A lone cysteine sits at one edge of this site, next to acidic side chains and a stretch of mostly nonpolar helical surface. It belongs to our target, a pentatricopeptide repeat-containing protein from Salvia splendens, of which the sequence here may be a single domain.

Target: MKSIGYTPDCGTCNYLFLTLSKIGQFREAVEVLKGMGRAGCVPDCDSYEGLIAELSEARKVDAVAEVVREMM

Starting minibinder, 85 residues: SPPVAKGIRQAAELKAKLKAGELTPKQTARGLVRTLRNFQRESGIVNRKIDILEKFIIRLIKDPEVTKSEVIIAAEATYEILQNQ

Modelled complex:
Amino acid sequence: MKSIGYTPDCGTCNYLFLTLSKIGQFREAVEVLKGMGRAGCVPDCDSYEGLIAELSEARKVDAVAEVVREMM
Amino acid sequence: SPPVAKGIRQAAELKAKLKAGELTPKQTARGLVRTLRNFQRESGIVNRKIDILEKFIIRLIKDPEVTKSEVIIAAEATYEILQNQ
Repeated sequence: MKSIGYTPDCGTCNYLFLTLSKIGQFREAVEVLKGMGRAGCVPDCDSYEGLIAELSEARKVDAVAEVVREMM
Repeated sequence: SPPVAKGIRQAAELKAKLKAGELTPKQTARGLVRTLRNFQRESGIVNRKIDILEKFIIRLIKDPEVTKSEVIIAAEATYEILQNQ
């Protein structure tokens, strides 16, 4: 996702986002989420809920704030 | 919108009391859940984003290590989500 010079499609981004969240790569998951927004991809609410729950349980307070803002 | 204005006022008051030391983080979080539930009851609005926020705040209530910073985030999110209704 962080690669310069190409834009993966929304389906690929969503799959990567969910996979990174599931394996606990939260920083990378948040970066993918932000990139989805820039690319015009709209994550579903279940994706936001899952990430917020994982970040909150991991006590990643700043990341929770970032994801909540993206959801709004 | 009377329910929106009431909810916004309640969220702002809870945040202010938390910052003033008049409420604990847990007391404030409980107040925020009540604010969201009252808004839904009075407005009739059912919203997935409100449900997600409520679940996050409930997790804060259950956390014995909840911090002031976490609850401030919750209060500001409550204010913003109601403002967008």

All structures here are computed, as is every verdict on whether a mutation strengthens binding, weakens it or leaves it alone; nothing is measured. The binder meets the target with its third and fourth helices and the loop between them. Each round makes one mutation in the reference, the best design so far, and is compared with it.

What happens with histidine in place of Lys55, on the binder's third helix?

Result: The predicted effect is neutral, and the reference stands. Lysine forms a salt bridge with the target's Glu49, and histidine makes a hydrogen bond to the same residue. One polar link seems able to substitute for the other.

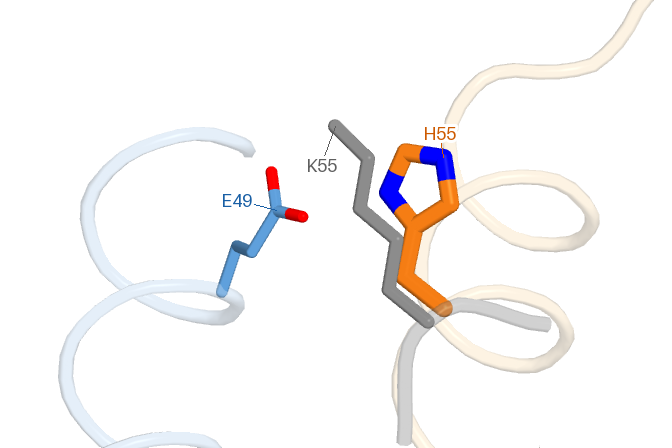
Histidine in place of Lys55 near the target's Glu49, with the old side chain gray, the new one orange and target residues blue. Here and below, any dashes link polar atoms that lie close in one sampled model; the description keeps to bonds found in a majority of the models.

How does tryptophan fare in place of the binder's Arg59, one turn further along?

Result: The predicted effect is negative, so arginine stays. It rests against the target's Ala53, whereas tryptophan lies against the target's Ser56 and Arg59 and hydrogen-bonds to its Glu57. Meanwhile, the binder's Phe56 loses touch with the target's Ser56. The large ring may disturb its neighbour, though the contacts do not settle the cause.

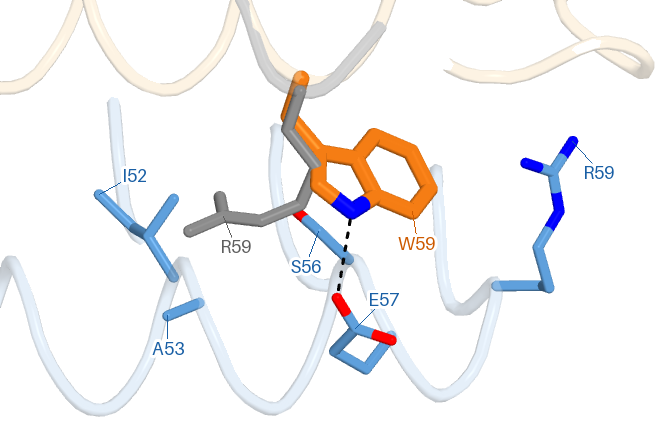
Tryptophan in place of the binder's Arg59, with the target's Ala53, Ser56, Glu57 and Arg59.

In the binder's connecting loop, what about glutamine in place of Glu65?

Result: This mutation is neutral in the prediction and is not kept. Both residues hydrogen-bond to the target's Arg59 through their backbone, which plausibly makes the side chain matter less.

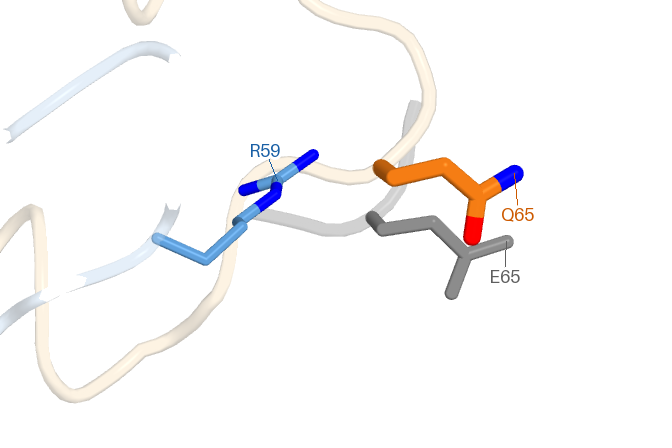
Glutamine in place of Glu65, beside the target's Arg59.

What does leucine do in place of Glu70, on the binder's fourth helix?

Result: It has a negative predicted effect and is set aside. Glutamate touches the target's Val61 and forms a salt bridge with its Arg59. Leucine keeps Val61 and adds the target's Val64, but the bridge goes, as does the contact between the binder's Phe56 and the target's Ser56. A wholly nonpolar side chain may be a poor match so near a positive charge.

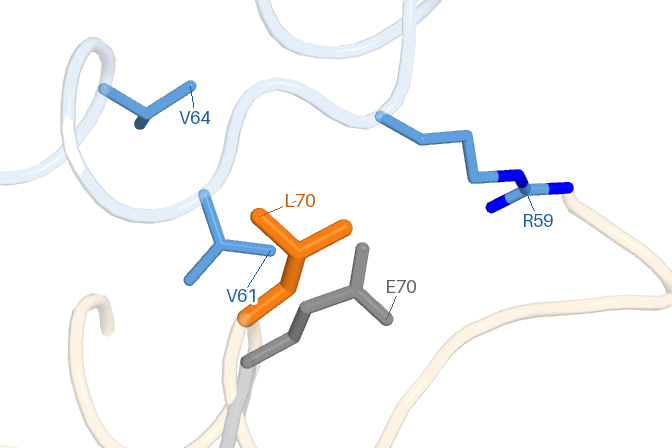
Leucine in place of Glu70, with the target's Arg59, Val61 and Val64.

Near the end of that helix, what comes of methionine in place of Ile81?

Result: The predicted effect is positive, and Met81 enters the reference. Old and new side chains both lie against the target's Met72, so no new partner explains the gain. Perhaps the longer, unbranched methionine adapts better to that surface.

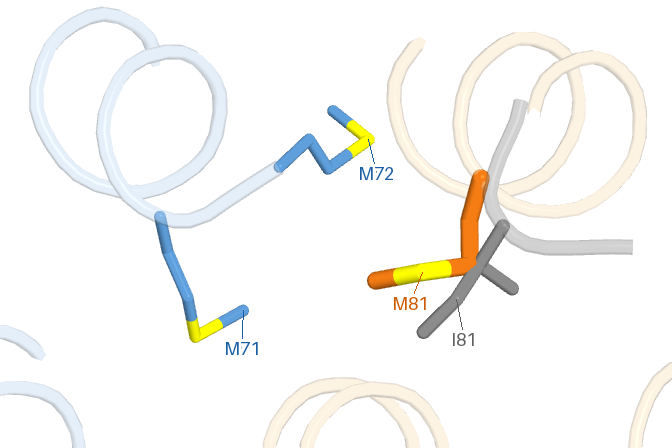
Methionine in place of Ile81, with the target's Met71 and Met72.

What if we put lysine in place of the binder's Arg59?

Result: The predicted effect is negligible, and arginine remains. Arginine only grazes the target's Ala53, Ser56 and Glu57 in this reference, and lysine just brushes Ala53. With the charge preserved, there is apparently little to gain or lose.

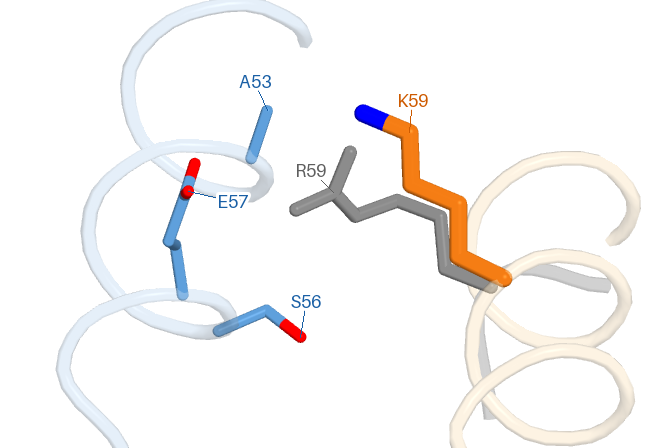
Lysine in place of the binder's Arg59, near the target's Ala53, Ser56 and Glu57.

How about aspartate in place of the binder's Glu70?

Result: Here the predicted effect is positive, and Asp70 is carried forward. The shorter acid still touches the target's Val61 but gives up both packing and a salt bridge with its Arg59, so that bridge is dispensable.

Contacts also shift elsewhere. The binder's Lys49 gains the target's Cys45, its Phe56 trades the target's Ile52 and Ser56 for Val61, and its Ile73 trades the target's Ala65 for Asp62. Aspartate may let the binder settle differently while keeping the negative charge that leucine lacks.

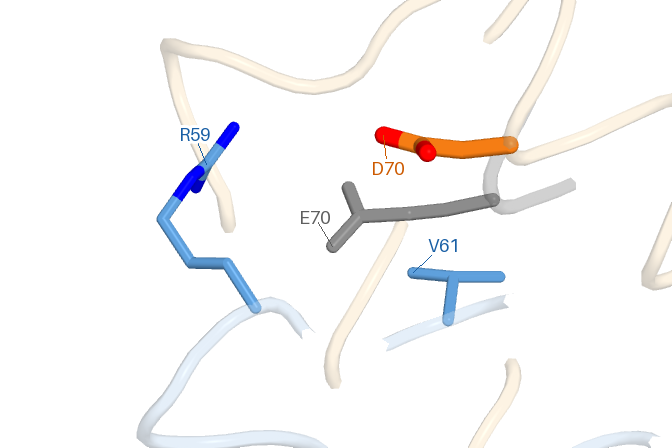
Aspartate in place of Glu70, with the target's Arg59 and Val61.

At the start of the binder's third helix, what follows from leucine in place of Arg48?

Result: The predicted effect is strongly negative, and the mutation is dropped. Arginine lies against the target's Cys45 and forms salt bridges with its Asp46 and Glu49. With leucine, the binder cannot be placed reliably on the target. The likely reason is that a short, uncharged side chain offers nothing to those two acids.

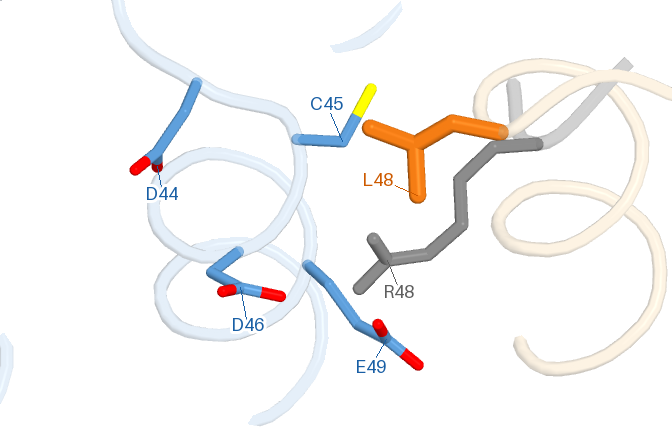
Leucine in place of Arg48, overlaid on the reference pose, with the target's Asp44, Cys45, Asp46 and Glu49.

One turn along, what does glutamine do in place of the binder's Ile52?

Result: A large negative effect is predicted, so isoleucine stays. It nestles among the target's Cys45, Glu49 and Met71, while the glutamine variant yields no trustworthy bound arrangement. Burying a polar amide against two sulfur-containing side chains probably costs hydrogen bonds to water with little in return.

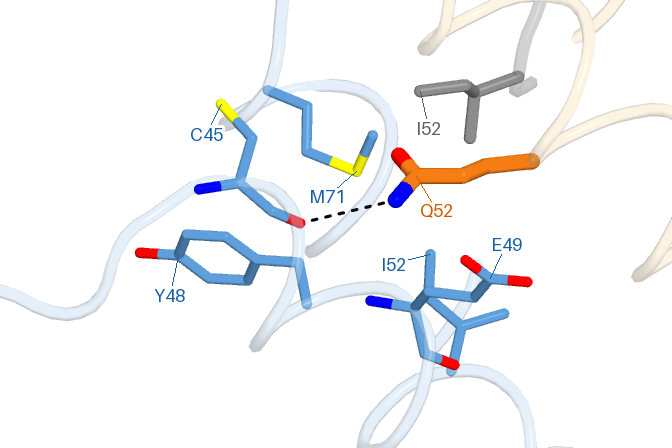
Glutamine in place of the binder's Ile52, with the target's Cys45, Tyr48, Glu49, Ile52 and Met71.

And valine in place of the binder's Lys49?

Result: The predicted effect is sharply negative, and lysine is retained. Lysine runs along the target's Cys45 and Met71 and hydrogen-bonds to the backbone of that methionine. With valine, the binder's position is uncertain. Valine lacks both the reach and the amino group, and either loss could be responsible.

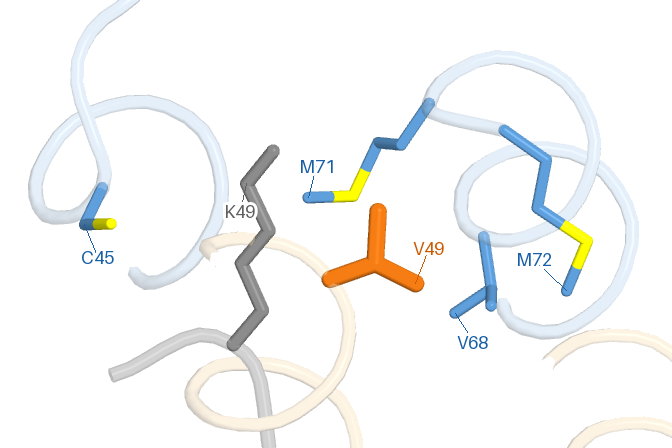
Valine in place of Lys49, with the target's Cys45, Val68, Met71 and Met72.

Over on the binder's first helix, what happens with aspartate in place of Ala12?

Result: Essentially no effect is predicted, and the reference is unchanged. Neither residue makes lasting contact with the target, so the added charge is presumably too remote to matter.

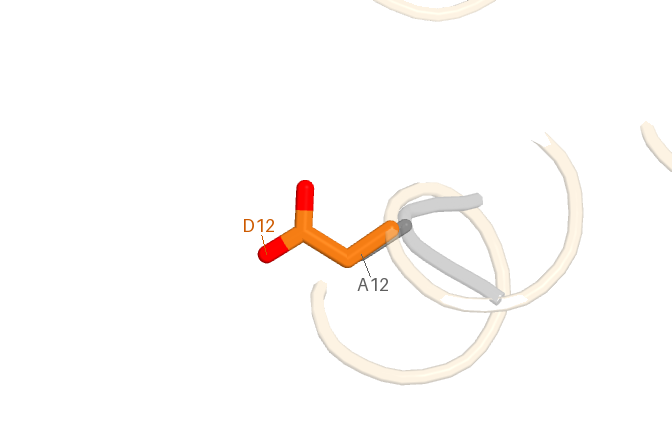
Aspartate in place of Ala12, with no target residue near enough to be drawn.

Back on the third helix, how does valine fare in place of Phe56?

Result: Its predicted effect is strongly negative, so phenylalanine stays. The ring spans the target's Val61 and Val64, whereas valine reaches only Val64. The binder's Ile73 also parts from the target's Val61 and Asp62, suggesting that the ring both fills space and helps seat the neighbouring helix.

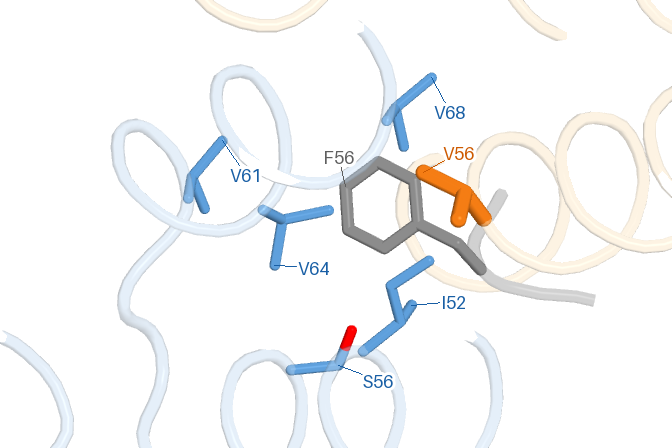
Valine in place of Phe56, with the target's Ile52, Ser56, Val61, Val64 and Val68.

What would you expect from glutamate in place of Asp63, in the binder's loop?

Result: The predicted effect is negative, and aspartate is kept. Either acid forms a salt bridge with the target's Arg59, but with glutamate the binder's distant Lys49 loses the target's Cys45. Accommodating the extra methylene may nudge the whole binder; the local contact alone offers no explanation.

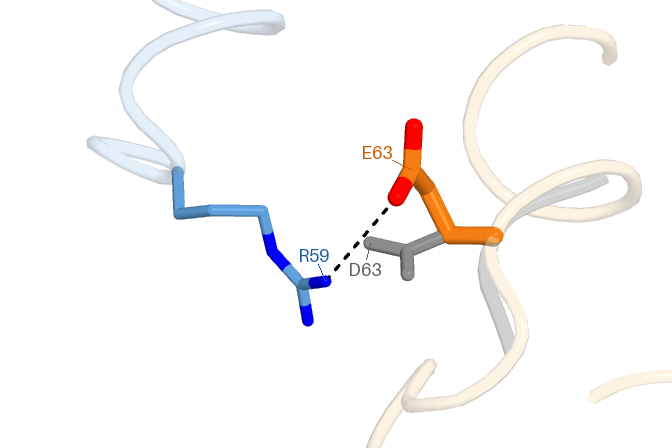
Glutamate in place of Asp63, beside the target's Arg59.

On the binder's fourth helix, what about leucine in place of Ala77?

Result: A positive effect is predicted, and Leu77 joins the reference. Alanine scarcely reaches the target's Met72, while leucine sits against its Ala65, Val68 and Arg69. The binder's Phe56 loses the target's Val61 and its Ile73 loses the target's Asp62, but filling the space between the helices appears to outweigh this.

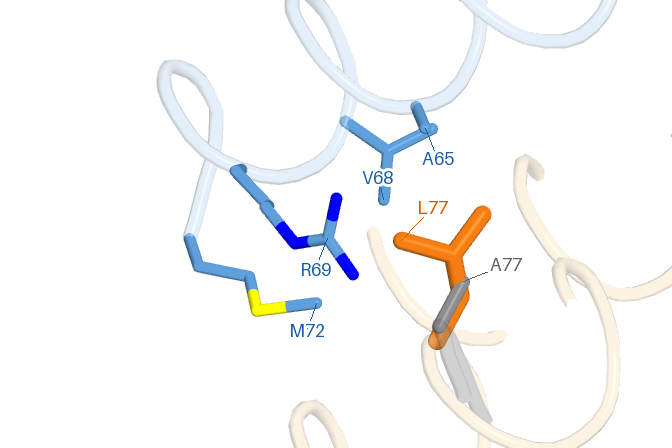
Leucine in place of Ala77, with the target's Ala65, Val68, Arg69 and Met72.

At the same position, what does phenylalanine do in place of Leu77?

Result: The predicted effect is heavily negative, and leucine remains. Phenylalanine keeps the target's Ala65 and Val68 but exchanges its Arg69 for Met72. The binder's Phe56 gains the target's Ile52, while its Ile73 leaves the target's Val61. The rigid ring may be too bulky for a space that leucine fits.

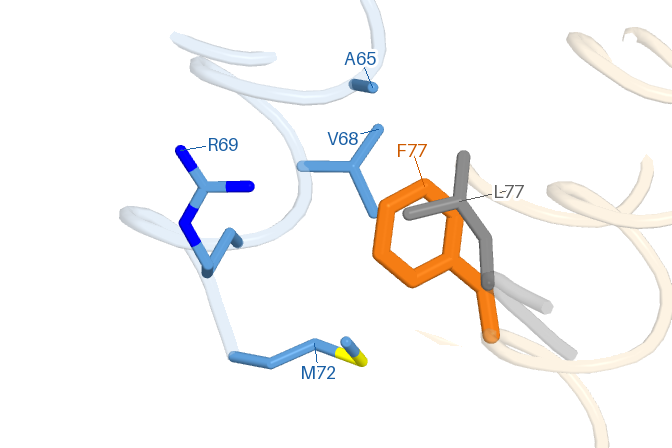
Phenylalanine in place of Leu77, with the target's Ala65, Val68, Arg69 and Met72.

What if we try tyrosine in place of the binder's Ile52?

Result: The mutation has a large negative predicted effect and is discarded. Tyrosine touches the same target residues as isoleucine, Cys45, Glu49 and Met71, yet the binder's Arg48 loses its salt bridge to Glu49. Taken with the glutamine variant, this suggests a position suited to a compact, nonpolar side chain.

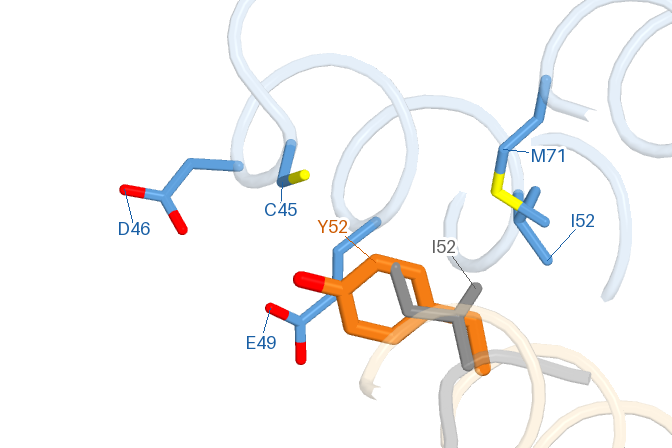
Tyrosine in place of the binder's Ile52, with the target's Cys45, Asp46, Glu49, Ile52 and Met71.

In the present reference, how does tryptophan fare in place of the binder's Arg59?

Result: The predicted effect is neutral, so arginine stays. Arginine only skims the target's Ala53, Ser56 and Glu57; tryptophan again lies against the target's Ser56 and Arg59 and hydrogen-bonds to its Glu57. The earlier penalty is absent, perhaps because the binder's Phe56 now has no contact with the target's Ser56 to lose. A mutation's effect can depend on its background.

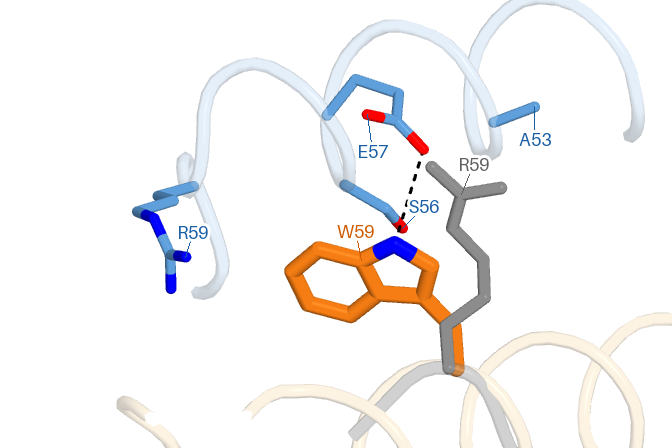
Tryptophan in place of the binder's Arg59, among the target's Ala53, Ser56, Glu57 and Arg59.

And what does lysine do in place of the binder's Arg59 in this background?

Result: Its predicted effect is again neutral, and it is not adopted. Where arginine makes only glancing contact, lysine forms a salt bridge with the target's Glu57, and the binder's Phe56 regains the target's Val61. Added contacts need not bring a predicted gain, possibly because water competes for such charged groups.

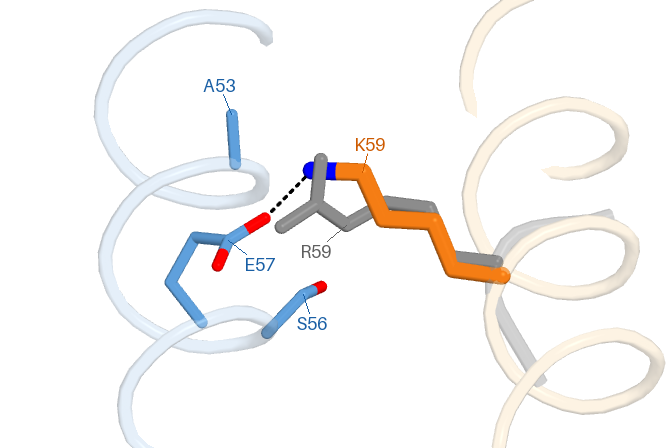
Lysine in place of the binder's Arg59, with the target's Ala53, Ser56 and Glu57.

The best design overall carries methionine in place of Ile81, aspartate in place of Glu70 and leucine in place of Ala77. Relative to the start, their combined predicted effect is strongly positive, and the interface is modelled with confidence.

Final design: SPPVAKGIRQAAELKAKLKAGELTPKQTARGLVRTLRNFQRESGIVNRKIDILEKFIIRLIKDPEVTKSDVIIAAELTYEMLQNQ

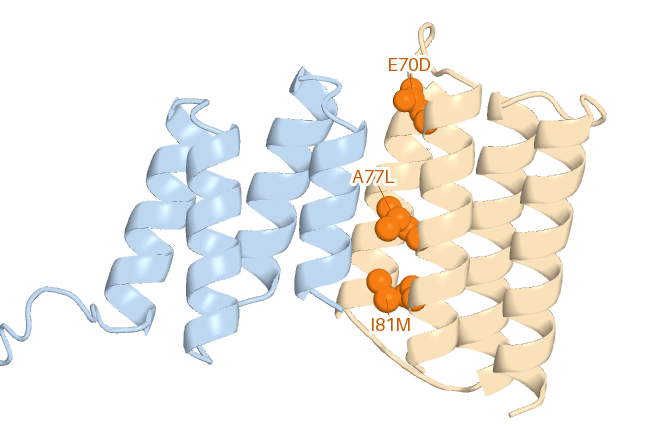
The final complex, with the target pale blue, the binder pale orange and the side chains that differ from the start as orange spheres.

So what does this target want from a binder? Around its Cys45, the predictions favor three binder residues: Arg48 to pair with the target's Asp46 and Glu49, a long Lys49 to reach the backbone of its Met71, and a compact, nonpolar Ile52 alongside. Further across, they favor the large ring of Phe56 against the target's Val64, a medium aliphatic Leu77 against its Ala65, Val68 and Arg69, and a flexible Met81 on its Met72. Near the target's Arg59, they prefer the shorter acid, aspartate, at binder positions 63 and 70. The binder's Ile73 touches the target's Val61 and its Glu80 pairs with the target's Arg69, though no round tests either.

Binder positions 12, 55 and 65 tolerate the mutations tried, as does 59 in the final background. The predictions weigh most heavily against short nonpolar residues at 48 and 49, a polar or aromatic one at 52, a small one at 56 and an aromatic ring at 77. They favor side chains sized to their space, with charges kept where the target offers partners.